Designing a minibinder against a SpoU-type RNA methyltransferase domain

The target is a SpoU-type tRNA/rRNA methyltransferase domain protein. Its site combines short helical stretches with loops rich in proline and valine, bordered by charged side chains.

Target sequence: MNTDALDVRDVDDPDDPRLDDFRDLNSVDRRPDLPSGKGLVIAEGVLVVQRMLASRFRPHALLGTERRLAELRDDLAGVPVPYYRTSADVMARVVGFHLNRGVLAAARRVPEPGVAELLAGSRTVAVLEGVNDHENLGAIFRNAAGLGVDAVIFGSGCADPLYRRAVRVSMGHALLVPYARATDWPAELKTLKENGFRLLAMTPQGSACGLAEAMTAARGDRVAVLVGAEGPGLTPAALRLSDVRVRIPMSRGTDSLNVATAAALAFYERSRPVGVHRAAAGGGDGQSG

Starting binder, 63 residues with two helices: SARTEYLRRTERRARFFAPFLLRLDMSGRERARRRRWFAAVLARLRRKIRRAEAEDRRRRRRR

All structures here are computed, and every effect on binding is inferred from them, not measured. Each variant mutates the template, the best binder so far, and is compared with it.

The first variant, Y6→E, R13→L and F17→K in helix 1, is predicted to impair binding severely. In the template, Y6 hydrogen-bonds to target R51, R13 to the target's V149 backbone, and F17 lies against target R56, P113 and P178. The variant cannot be placed reliably, so its contacts offer no explanation.

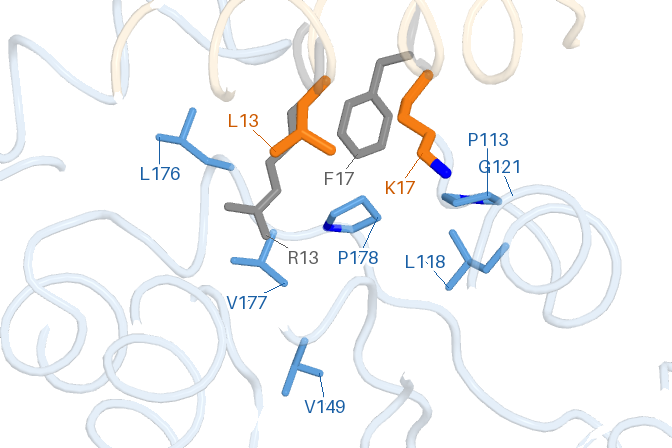
F17→K and R13→L laid onto the template's pose near target P113, V149 and P178, with old side chains gray, new ones orange and target residues blue. The close-ups each come from a single predicted structure, whose polar contacts are dashed; only those that persist from model to model count as bonds in the text.

With W37→F and R44→K in helix 2, predicted binding is reduced. Phenylalanine keeps the packing on target L53, F57, R58, P59 and V79 but, lacking the indole NH, loses the hydrogen bond to the target's S55 backbone. K44 trades the target's L53 backbone for that of D75, and binder K48 loses its salt bridge to that aspartate.

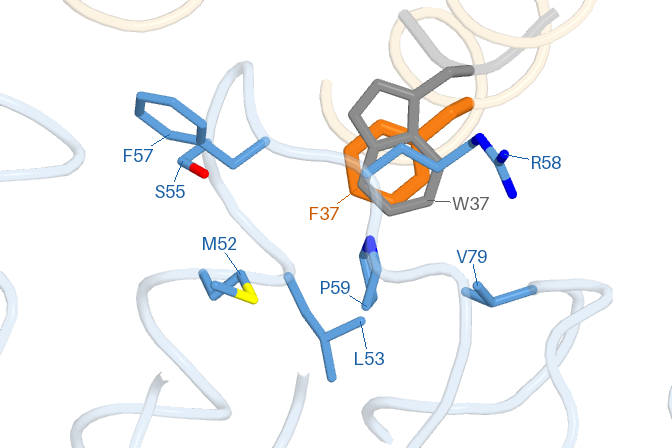
W37→F among target L53, S55, F57 and P59.

V41→N, alone, is expected to hurt considerably. Asparagine still touches target A54, but binder W37 loses its backbone hydrogen bond. A polar amide probably sits poorly where valine supplies a small nonpolar surface.

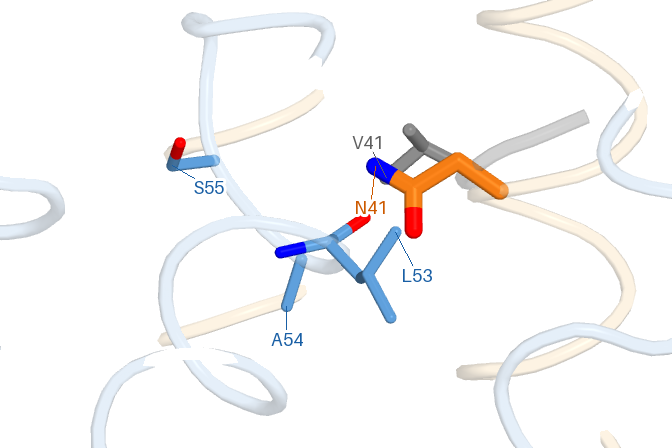
V41→N beside target A54.

R47→A leaves predicted binding essentially unchanged. Neither side chain at this helix 2 position contacts the target consistently, and the starting design remains the template.

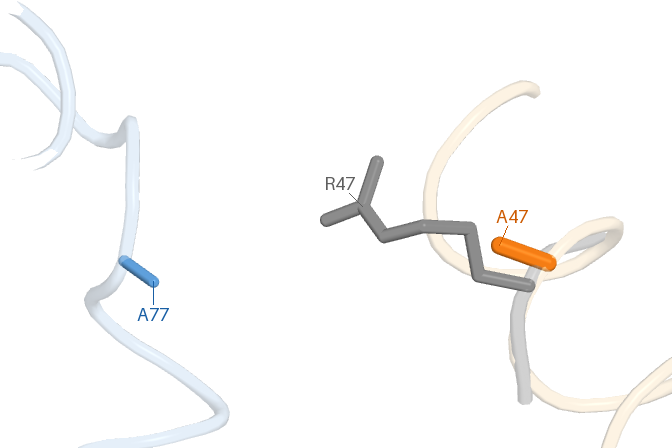
R47→A near target A77.

For Y6→F, F16→L and L21→M, the predicted effect is negative. F6 gives up the hydrogen bond to target R51 and rests on target H173. L16 loses phenylalanine's contacts with target L118 and P178, while M21 keeps target V110 but loses R56. Their separate effects are unknown.

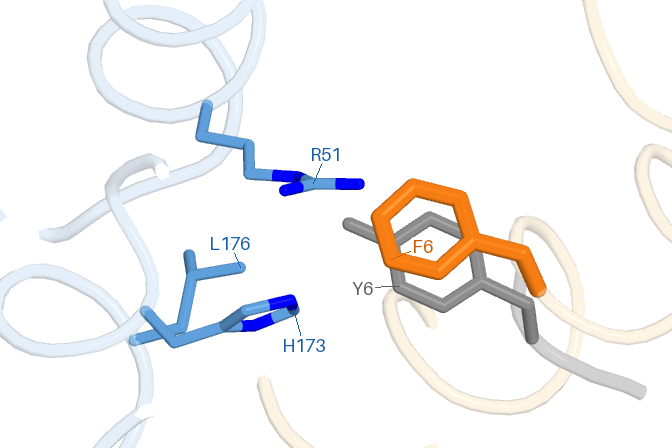
Y6→F near target R51, H173 and L176.

Combining F17→G, V41→S and R44→T is predicted to weaken binding greatly. No dependable pose emerges. The mutations remove the ring lying on target P113 and P178, put a hydroxyl where valine meets target A54, and shorten the side chain that reaches the target's L53 backbone.

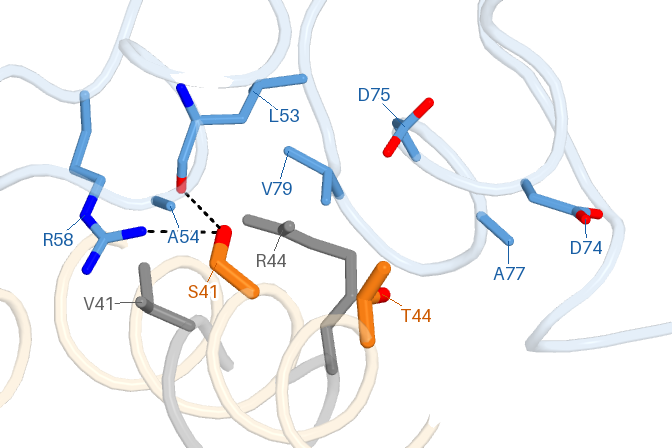
V41→S and R44→T near target L53, A54 and D75.

E11→L with R13→W is predicted to improve binding. Position 11 has no lasting target contact before or after. W13 exchanges arginine's backbone hydrogen bond for packing across target A145, H173, L176, V177 and P178, and binder Y6 gains a hydrogen bond to target H173. A broad ring plausibly suits this largely nonpolar patch, though leucine might also stabilize the helix. Both mutations enter the template.

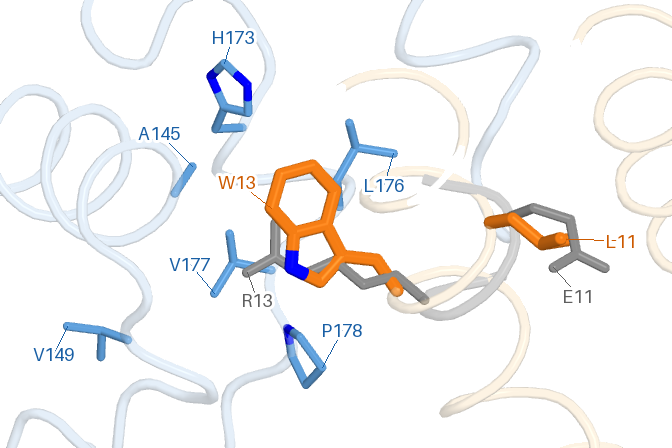
R13→W and E11→L, with target H173, L176, V177 and P178.

The variant with F16→L and F38→E is predicted to bind far more weakly. Of F16's target partners, P113, E117, L118 and P178, leucine keeps only P178. E38 pairs with target R58 instead of packing on R56, the binder shifts, and its R23 loses a salt bridge to target E117. The new charge pair evidently cannot offset the disruption.

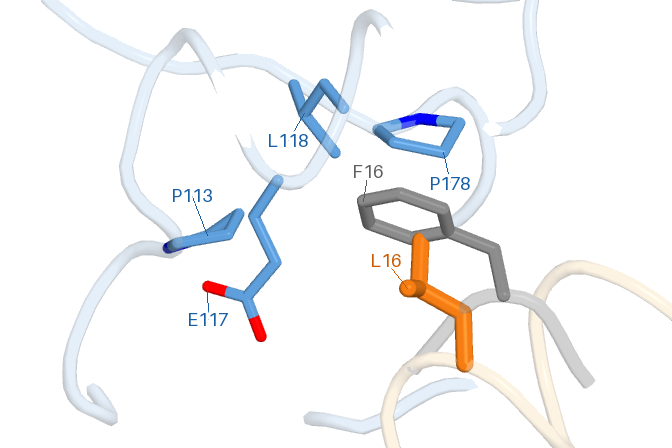
F16→L near target P113, L118 and P178.

Y6→F, now alone and with W13 present, is expected to help. Removing the hydroxyl costs hydrogen bonds to target R51 and H173, but the ring settles on H173 and L176. Binder T10 also reaches target L176, and binder R9 bonds to the target's A145 backbone. Helix 1 may simply seat better this way. F6 is carried forward, a reminder that a mutation can deserve another try outside an unfavorable combination.

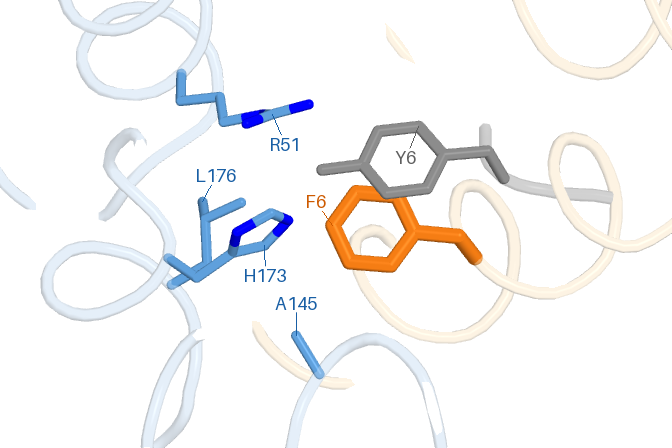
Y6→F with target R51, A145, H173 and L176.

Predicted binding falls sharply with F6→Y, F17→E and L24→K. Y6 recovers its hydrogen bonds, and E17 forms a salt bridge with target R56 but loses P113. In the binder's loop, K24 abandons target P111, and binder F20 loses that proline too. Charged groups seem poor substitutes for nonpolar cover over these prolines.

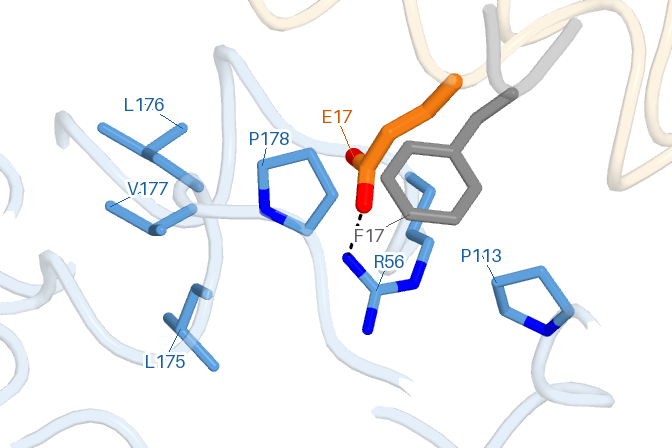
F17→E near target R56, P113 and P178.

F16→Y, F17→A and W37→F together have a strongly negative predicted effect. Y16 gains hydrogen bonds to the target backbone at E117 and L118, but A17 touches only target R56, leaving both prolines. F37 again lacks the bond to target S55, and binder F20 slips off target P111 and E112.

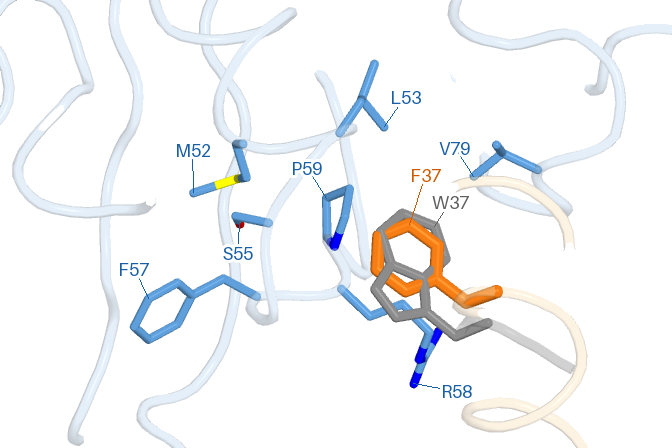
W37→F beside target S55, F57, R58 and P59.

R9→Y, F17→Q and F20→Y are expected to hurt badly. Y9 still touches target A145 but loses arginine's hydrogen bonds to the A145 and V149 backbones. Q17 retains only target R56, and Y20 keeps target P113 and E117 while losing P111 and E112. Both polar anchoring and proline packing shrink, so no single cause stands out.

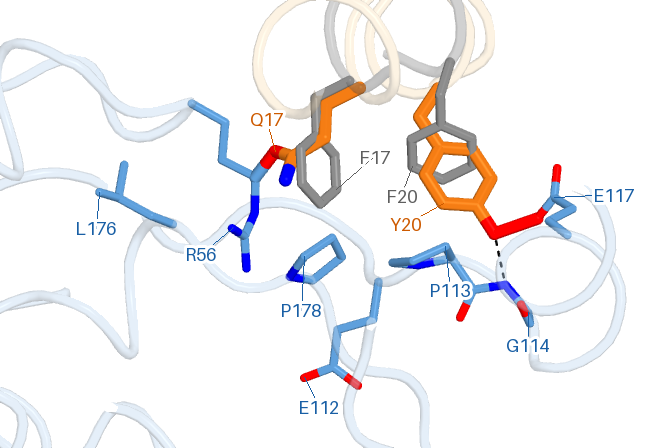
F20→Y and F17→Q near target R56, P113 and P178.

With L21→F and L24→G, at the end of helix 1 and in the loop, predicted binding is much reduced. F21 lies on target R56 and V110 rather than V110 and P111, G24 has no side chain to offer, and binder F20 also leaves P111. Uncovering this target proline is a plausible cause, as is a more flexible loop.

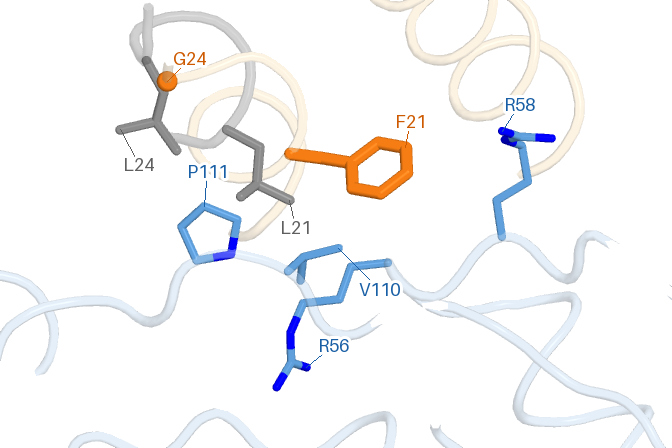
L21→F and L24→G beside target V110 and P111.

F6→L, F17→L and R23→Q are predicted to impair binding substantially. L6 only grazes target R51 and H173, L17 keeps target R56 and P178 but misses P113, and neutral Q23 loses the salt bridge to target E117. Hydrophobicity alone may not replace a flat ring at 17, although the other mutations confound that reading.

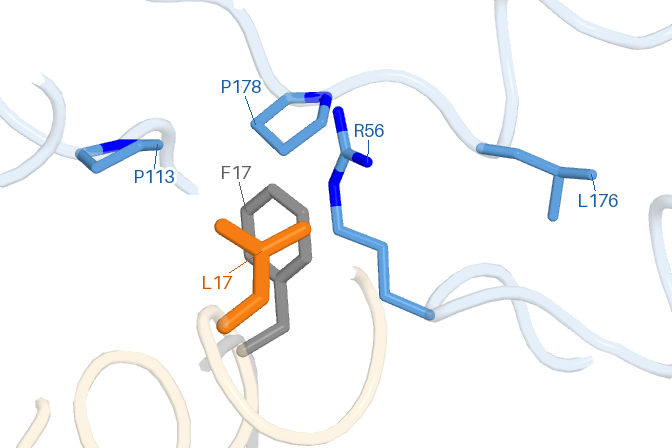
F17→L among target R56, P113 and P178.

A variant carrying P19→A, A40→I and R44→K is predicted to bind more tightly. Position 19 stays off the target, though removing proline may regularize helix 1. I40 brushes target G78, V79 and P80, where alanine has no regular contact. K44 hydrogen-bonds to the target backbone at D74 and A77 instead of L53. Lysine also appears earlier in an unfavorable pair with W37→F, so it cannot be credited alone. All three mutations join the template.

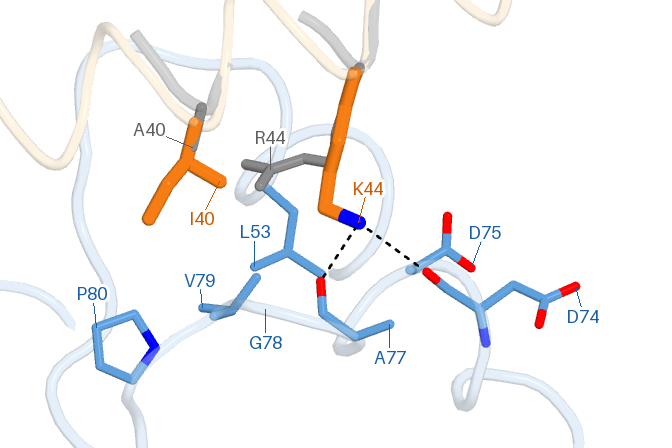
R44→K and A40→I near target D74, A77, V79 and P80.

F16→G makes little difference to predicted binding, and the template keeps F16. Glycine gives up the packing on target P113 and L118, while binder W37 gains target V79. The ring thus appears dispensable here, which suggests that the earlier F16→L variants suffer more from their accompanying mutations.

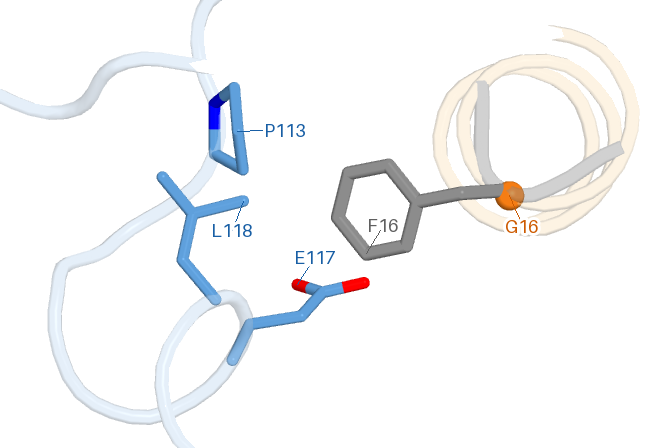
F16→G near target P113, E117 and L118.

After F6→H and R33→K, predicted binding is about the same, and the template stands. H6 touches target H173 and L176 only lightly, so close packing cannot fully explain phenylalanine's advantage over tyrosine. K33, like arginine, lies against target R58, preserving the nearness of two positive charges.

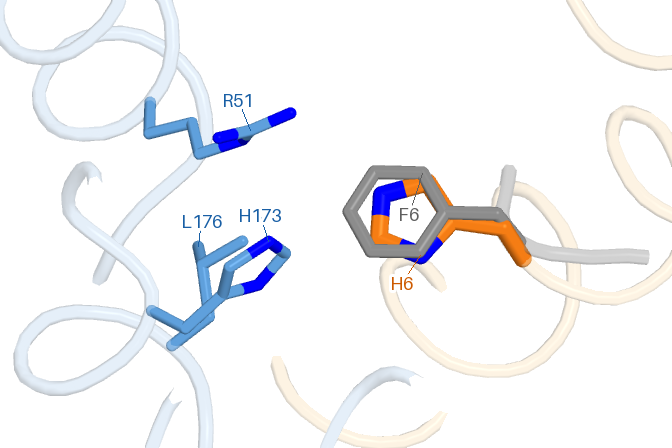
F6→H near target R51, H173 and L176.

The best design carries Y6→F, E11→L, R13→W, P19→A, A40→I and R44→K. It has a confidently modelled interface and is predicted to bind much more tightly than the start.

Final binder: SARTEFLRRTLRWARFFAAFLLRLDMSGRERARRRRWFAIVLAKLRRKIRRAEAEDRRRRRRR

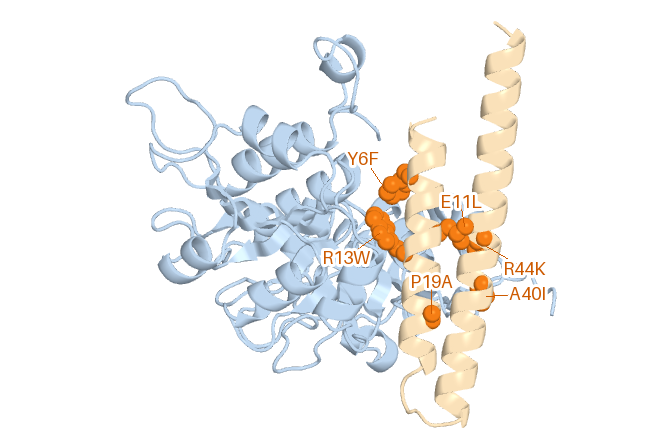
The final complex, with the target pale blue, the binder pale orange and side chains differing from the start as orange spheres.

For this target, the predictions favor nonpolar cover along helix 1: phenylalanine over tyrosine at 6 beside target H173 and L176, tryptophan at 13 on target L176 to P178, and phenylalanine at 17 between target R56, P113 and P178. Every variant replacing F17 fares far worse in the predictions, though always with other mutations present. Binder F20, L21 and L24 cover target P111. On helix 2, the models favor W37 for its packing and backbone hydrogen bond, F38 against target R56, and a small nonpolar residue at 41 against target A54.

Basic side chains complete the modelled interface: binder R9 and K44 bond to the target backbone, while R23 and K48 pair with target E117 and D75. Positions 16 and 47 appear tolerant. The predictions disfavor a polar residue at 41, uncovering the target's prolines, and trading the rings at 17 or 38 for charges, even when a salt bridge results.